Shaping a minibinder against phosphopantetheine adenylyltransferase

The chosen site on bacterial phosphopantetheine adenylyltransferase posed a problem of mixed chemistry. Greasy side chains lay beside charged ones and stretches of polar loop backbone, and a binder had to cover the former without leaving the latter stripped of water and unpaired. All structures and binding outcomes described here were computed, not measured.

The target sequence: MKVAIYPGFFDPFTLGHFNIVERASLIFDRVIVSLAEDSPKKGLFTIDERFSMIQESLKGFSNVTVEMFSGLLVNYVKSKQSKVLIRGIRTVSDFEYEFQMALSNKAMARDIETLFMMTEGRYSFLSSTIIKEVARLGGNFDQMVPPIVSIKLKEKYDR

The starting binder, 65 residues folded into two helices: SEEELERLQAESVAIMERLIDIFRRAREVDPGDREEIERIARENREEMRLLHEVNKKIVDALDAR

Modelled complex:
Amino acid sequence: MKVAIYPGFFDPFTLGHFNIVERASLIFDRVIVSLAEDSPKKGLFTIDERFSMIQESLKGFSNVTVEMFSGLLVNYVKSKQSKVLIRGIRTVSDFEYEFQMALSNKAMARDIETLFMMTEGRYSFLSSTIIKEVARLGGNFDQMVPPIVSIKLKEKYDR
Amino acid sequence: SEEELERLQAESVAIMERLIDIFRRAREVDPGDREEIERIARENREEMRLLHEVNKKIVDALDAR
Repeated sequence: MKVAIYPGFFDPFTLGHFNIVERASLIFDRVIVSLAEDSPKKGLFTIDERFSMIQESLKGFSNVTVEMFSGLLVNYVKSKQSKVLIRGIRTVSDFEYEFQMALSNKAMARDIETLFMMTEGRYSFLSSTIIKEVARLGGNFDQMVPPIVSIKLKEKYDR
Repeated sequence: SEEELERLQAESVAIMERLIDIFRRAREVDPGDREEIERIARENREEMRLLHEVNKKIVDALDAR
């Protein structure tokens, strides 16, 4: 059974992230989108809010689930009987950083490989950071995020 | 095999590098240059297809281990 782990902060989940899941769902028997409970990052949304938005966004996929985890990522991947981490790439600098992280993860757990995936070109410039800035400045982000995320961003900025 | 996995991973990297270049060209193309826009779109679709096929082979090679 081919199981992939797609970890991320997802603050918020974007159409770029959605596109990665879409593509992965065609390759793997199961895709688990995963949120780290013990991330030191402070976000616009709480982990529970991010979990809920991702779960709603992905409800149409029969082979995709959303989970929270704690501890080392490589131990979590093993616990799900997975050999594959998915990472999304948009730019050369993303790729350089993610390649370094993949080498580190492989040093800790030799059995685990990183599969790099890219979005379709129309989503290539989407990042959670850009979307949050657009929202803060009163811009239109409806075409950048899933519908539930659009609703939650509007609520956050009292719109 | 390990050698097969390495070849597939190298192929995946090469495809992604070409896609990054295609995305840059799409940003820079003259909006009036319909022929170049169409060529970029065709290249994008083909490279995305190749990436999907290589990723399937990588996953199959990992599953066989």

Each round altered the incumbent, meaning the best design so far, and was judged against it.

Round 1 put glutamate in place of Asn44, a second-helix residue that only grazed the target's Gly121. The variant was predicted to bind far tighter than the start and became the incumbent. Glu44 formed a hydrogen bond to the backbone of Gly121, probably because its longer side chain brought a good acceptor within reach of that loop.

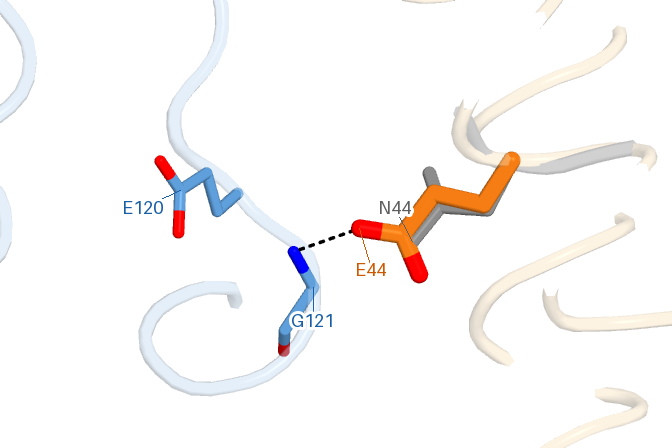
Glutamate (orange) in place of Asn44 (gray), with the target's Glu120 and Gly121 in blue. Throughout, dashed lines are the polar contacts of just the one model drawn; the text goes by what most predictions agree on, which may be fewer bonds.

Round 2 put histidine in place of Leu51, which brushed the target's Met118 from the second helix. The computed verdict was an equivalent binder, so leucine stayed. His51 hydrogen-bonded to the backbone of Met118, a gain perhaps offset by the cost of taking water from a polar ring.

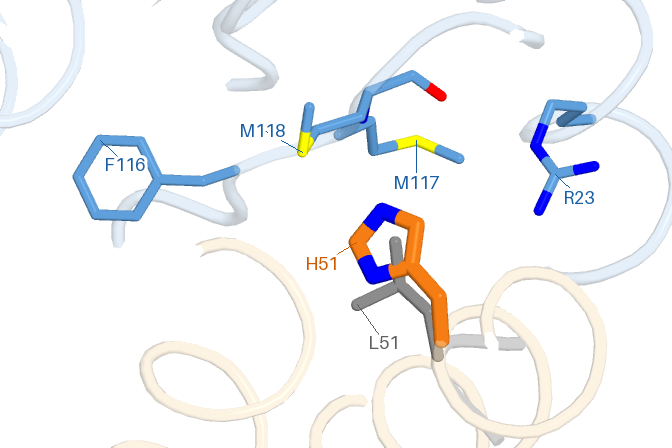
Histidine in place of Leu51, with the target's Phe116, Met117 and Met118.

Round 3 tried phenylalanine in place of Ile20, a first-helix residue resting against the target's Thr91, Val92 and Phe95. In the predictions it performed on par with the incumbent and was not kept. The ring retained those neighbours and reached the target's Ile89 and Met118, while the binder's Leu51 also settled against Met118. The contacts did not explain why broader packing brought no benefit.

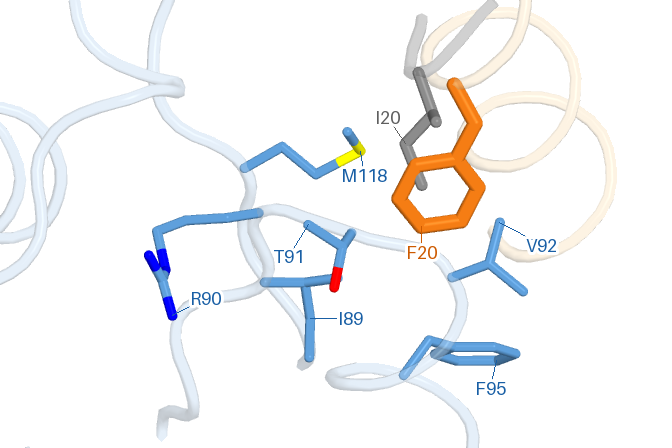
Phenylalanine in place of Ile20, with the target's Ile89, Thr91, Val92, Phe95 and Met118.

Round 4 put tyrosine in place of the binder's Arg27, which lay against the target's Phe125 from the first helix. Variant and incumbent were predicted to bind about the same, and arginine stayed. Tyrosine found no lasting partner, suggesting that the contact with Phe125 was worth little.

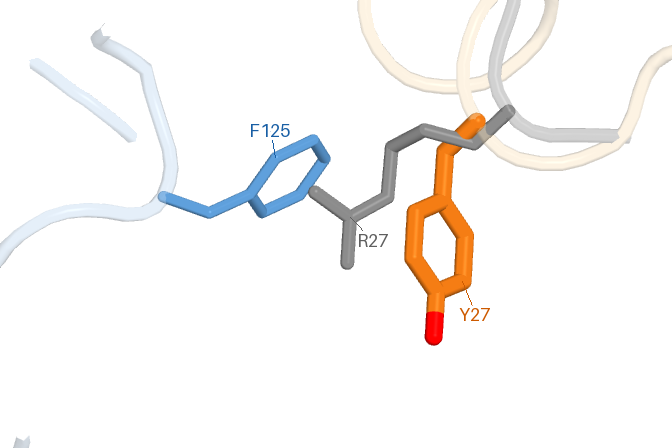
Tyrosine in place of Arg27, with the target's Phe125.

Round 5 put phenylalanine in place of Glu17, a first-helix residue in faint contact with the target's Phe95. The modelled verdict was an equivalent binder, and the incumbent stood. Phe17 leaned on the target's Val92 and Phe95, a reasonable hydrophobic match that apparently added little alone.

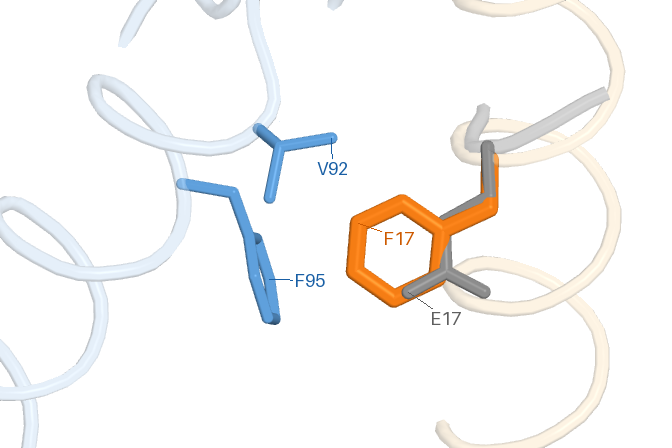
Phenylalanine in place of Glu17, with the target's Val92 and Phe95.

Round 6 combined glutamine in place of Leu19, valine in place of both Arg27 and Ile58, and leucine in place of Val59. In the first helix, Leu19 had touched the target's Met118 and Arg27 its Phe125. In the second, Ile58 had touched its Leu115, and Val59 its Lys2, Ile27 and Phe28. The variant was predicted to perform far worse and was dropped. It could not be placed reliably on the target, so its contacts were unknown. Disrupted hydrophobic packing was plausible, but no single substitution could be blamed.

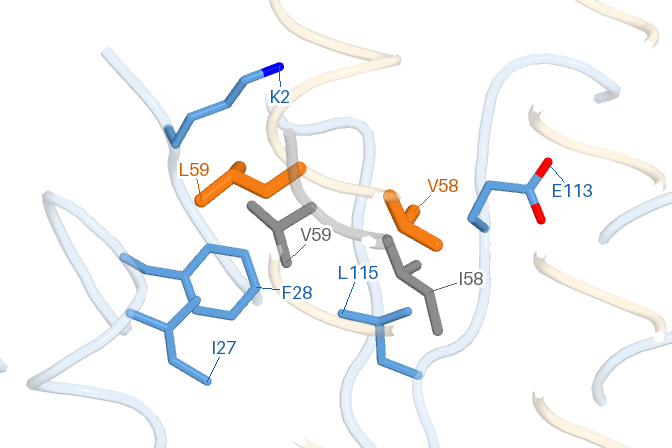
Leucine in place of Val59 and valine in place of Ile58, with the target's Lys2, Ile27, Phe28 and Leu115.

Round 7 put tyrosine in place of the binder's Phe23, a first-helix ring lying against the target's Met118, Gly121 and Ser124. Predicted binding was weaker than the incumbent's, so phenylalanine stayed. Tyrosine kept that packing and added hydrogen bonds to the target's backbone at Thr119 and Gly121. Accommodating a hydroxyl at the tip of a rigid ring may have cost more than those bonds returned.

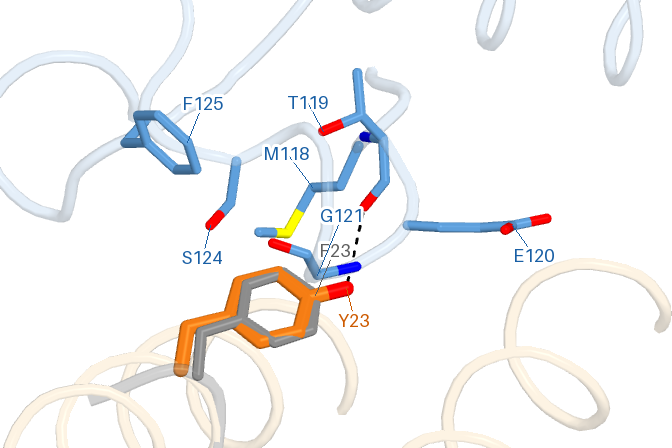
Tyrosine in place of Phe23, with the target's Met118, Thr119, Gly121 and Ser124.

Round 8 tried asparagine in place of Leu62, late in the second helix. The leucine touched the target's Glu113, and its backbone hydrogen-bonded to the target's Lys83. The prediction was an equivalent binder, which was not adopted. Asn62 still met Glu113 and bonded to the backbone of Lys83, while the binder's Gln9 gained a hydrogen bond to the target's backbone at Thr114. Polar contacts seemingly made up for the lost hydrocarbon.

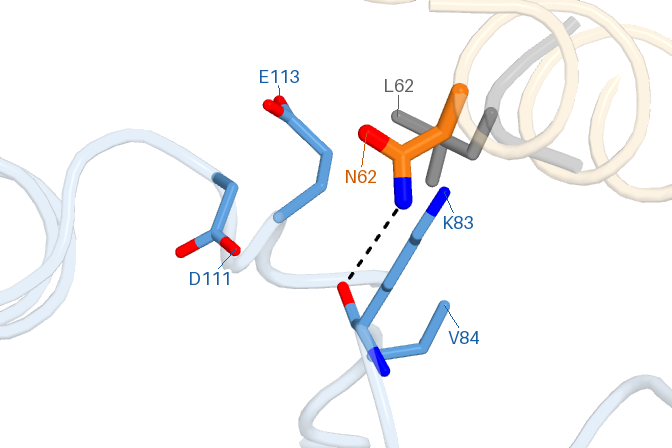
Asparagine in place of Leu62, with the target's Lys83, Val84 and Glu113.

Round 9 combined glycine in place of Glu2, methionine in place of Leu5, leucine in place of Lys56 and asparagine in place of Asp63, all toward the binder's ends. Glu2 had formed a salt bridge with the target's Lys106 while sitting near its like-charged Glu113. The others had touched the target's Glu113, Ile27 and Lys2, respectively. The variant performed worse in the predictions and was set aside. Gly2 made no stable contact and the binder's Leu62 lost its backbone bond, although the other substituted positions kept their partners and Gln9 again reached the target's Thr114. The missing salt bridge may have mattered, but it was not tested separately.

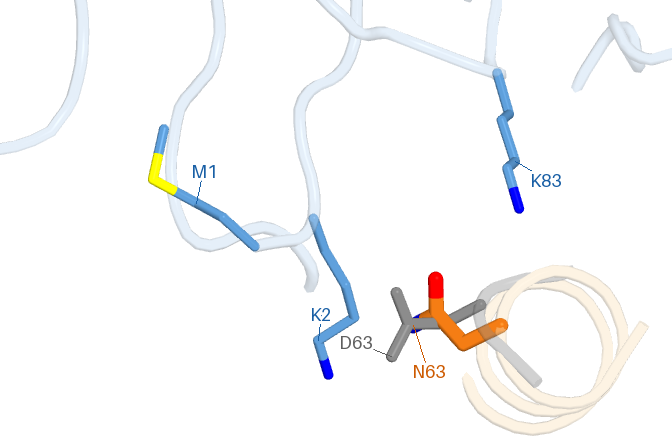
Asparagine in place of Asp63, with the target's Met1, Lys2 and Lys83.

Round 10 put arginine in place of Met48, a second-helix residue nestled against the target's Arg23 and Glu120. The variant was predicted to bind far more weakly, and methionine stayed. Arg48 hydrogen-bonded to the target's backbone at Thr119 but brought its positive charge close to Arg23. Farther off, the binder's Lys56 lost the target's Ile27, and the binder's Arg65 lost the target's Lys83 and Glu113. Repulsion probably disturbed the seating of the helix.

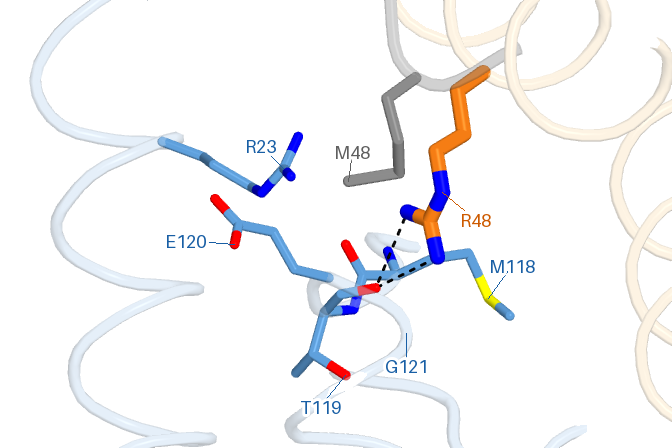
Arginine in place of Met48, with the target's Arg23, Thr119 and Glu120.

Round 11 put isoleucine in place of Leu62, the neighbour of the target's Lys83 and Glu113. The computed verdict was an improved binder, which became the incumbent, carrying Glu44 and Ile62. Isoleucine packed against both neighbours and also the target's Val84. Branching nearer the backbone likely suited the shape of this patch.

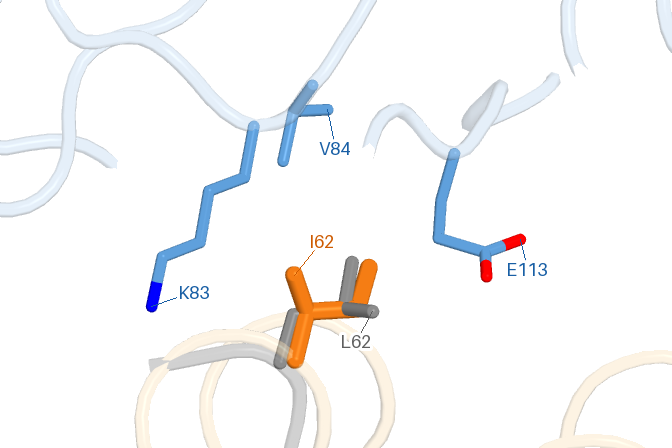
Isoleucine in place of Leu62, with the target's Lys83, Val84 and Glu113.

Round 12 returned to histidine in place of Leu51, which still only skimmed the target's Met118. The variant was predicted to perform on par with the new incumbent and was not kept. The hydrogen bond to the backbone of Met118 reappeared and the binder's Ile20 reached that residue too, but its Gln9 lost a hydrogen bond to the target's Glu113. Gains and losses may have cancelled.

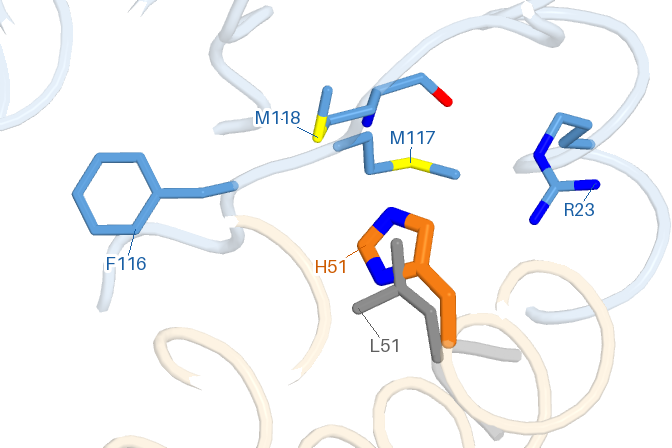
Histidine in place of Leu51, with the target's Arg23, Phe116, Met117 and Met118.

Round 13 tried methionine in place of Val59, seated against the target's Lys2, Ile27 and Phe28. Modelled binding was weaker than the incumbent's, so valine stayed. Methionine kept those contacts and extended to the target's Val84. A long, flexible chain perhaps fitted less comfortably here than a compact one.

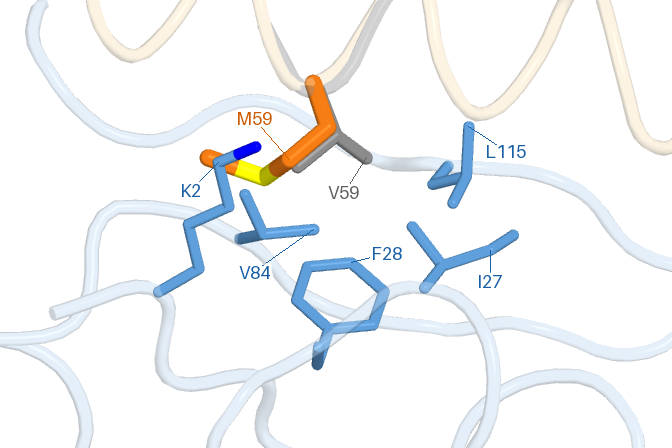
Methionine in place of Val59, with the target's Lys2, Ile27, Phe28 and Val84.

Round 14 put valine in place of Glu44, the hydrogen-bond partner of the target's Gly121 backbone. The predicted verdict was a severely impaired binder, and glutamate was retained. No trustworthy bound arrangement emerged. Valine's side chain cannot form hydrogen bonds, so this result, together with the earlier one for asparagine, suggested that the position needed both polarity and reach.

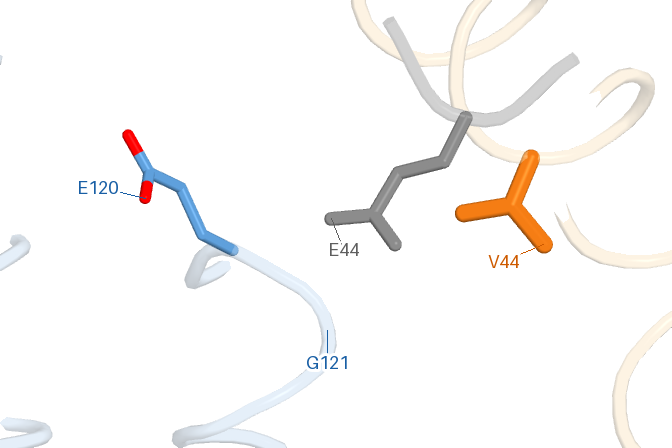
Valine in place of Glu44, with the target's Glu120 and Gly121.

Round 15 put histidine in place of Phe23, which covered the target's Met118, Gly121 and Ser124. Computed performance was on par with the incumbent, which stood. His23 kept Gly121 and Ser124 but released Met118, which the binder's Ile20 picked up, possibly in compensation. The backbone of the binder's Met48 also gained a hydrogen bond to the target's Arg23, while Gln9 lost its bond to the target's Glu113.

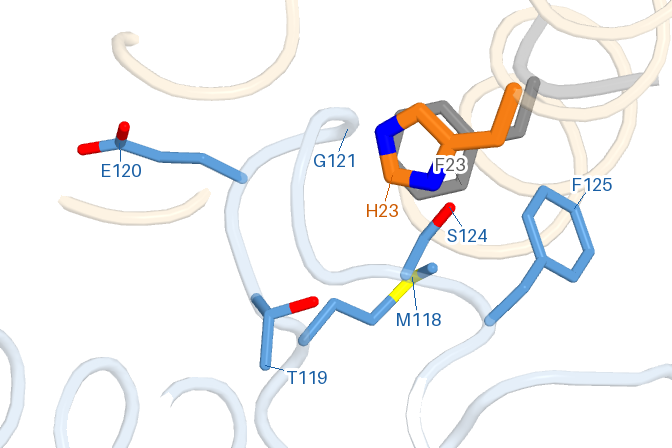
Histidine in place of Phe23, with the target's Met118, Gly121 and Ser124.

Round 16 combined methionine in place of Leu5, arginine in place of Met16, valine in place of Phe23 and lysine in place of the terminal Arg65. On the target, Leu5 had touched Glu113; Met16 had touched Phe95, Phe116 and Met118; and Phe23 had touched Met118, Gly121 and Ser124. Arg65 had paired with Glu113, close to the target's like-charged Lys106. The variant was expected to bind far more weakly and was discarded. Lys65 kept the salt bridge, but Arg16 met only the target's Ile89 and Met118, Val23 only Ser124, and Met5 scarcely reached Glu113. The binder's Gln9 and Val13 also lost their contacts. Placing a charge on a hydrophobic patch was a plausible cause, though not an isolated one.

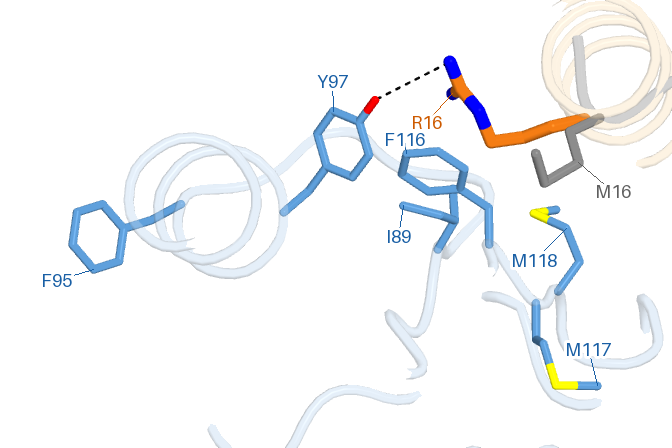
Arginine in place of Met16, with the target's Ile89, Phe95, Phe116 and Met118.

Round 17 combined phenylalanine in place of both Glu17 and Ile20, glutamine in place of Phe23 and histidine in place of Leu51. Glu17 had grazed the target's Phe95 and Leu51 its Met118, while Ile20 had rested on its Thr91 and Val92, and Phe23 on its Met118, Gly121 and Ser124. The modelled verdict was an improved binder, and all four substitutions passed into the incumbent.

Both new rings met Val92 and Phe95, with Phe20 also covering the target's Ile89, Thr91 and Met118. Gln23 touched Gly121 and hydrogen-bonded to the target's backbone at Thr119, whereas His51 made only glancing contacts. The binder's Val59 gained the target's Leu115, and Met48 left the target's Arg23. Three of these substitutions had been neutral singly and glutamine was never tried alone, so the gain could have reflected cooperation, the glutamine, or both.

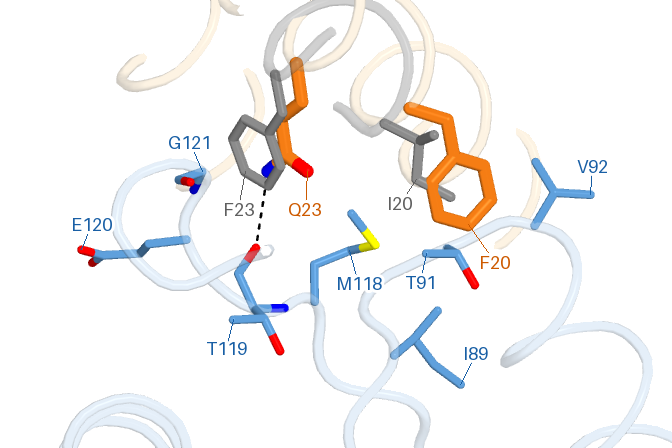
Phenylalanine in place of Ile20 and glutamine in place of Phe23, with the target's Ile89, Val92, Met118, Thr119 and Gly121.

Round 18 put glutamine in place of Asp60, a second-helix residue salt-bridged to the target's Lys2. The variant was predicted to perform on par with the incumbent, so aspartate stayed. Gln60 held no persistent contact, suggesting that the bridge contributed little, as is common where water competes for the charges.

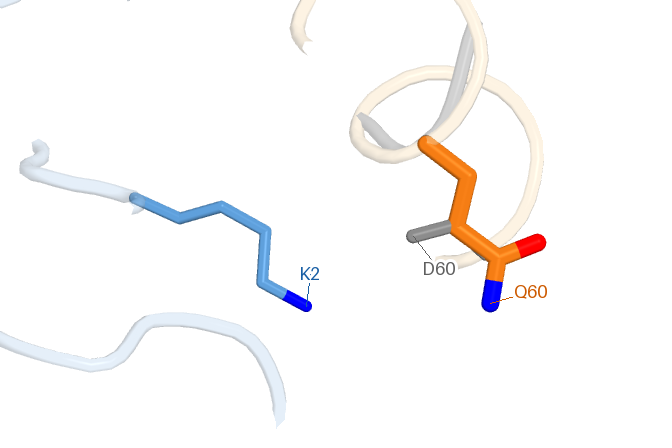
Glutamine in place of Asp60, with the target's Lys2.

The best design overall came from round 17. It carried Phe17, Phe20, Gln23, Glu44, His51 and Ile62, and was predicted to bind far better than the start, with a confidently modelled interface.

Its sequence: SEEELERLQAESVAIMFRLFDIQRRAREVDPGDREEIERIAREEREEMRLHHEVNKKIVDAIDAR

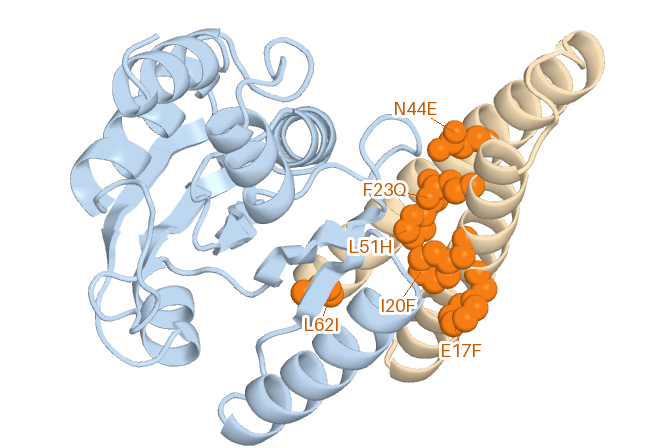
The final complex, with the target pale blue, the binder pale orange and side chains that differ from the start as orange spheres.

The predictions most clearly favored glutamate at binder position 44, able to reach the target's backbone at Gly121. Along the same helix they favored uncharged methionine at 48, compact valine at 59 and isoleucine at 62. On the first helix, with evidence only from combined substitutions, they favored hydrophobic residues at 16, 19 and 20 over the target's Phe95 and Met118 patch, best as a set with phenylalanines at 17 and 20, glutamine at 23 and, on the second helix, histidine at 51. Binder positions 27 and 60 tolerated the loss of their contacts.

The predictions disfavored valine at 44, arginine at 48 beside the target's Arg23, tyrosine at 23, methionine at 59 and, less certainly, a charge at 16. Extra contacts alone did not reliably improve predicted binding, which seemed to depend on matching each side chain's length, shape and charge to the surface facing it.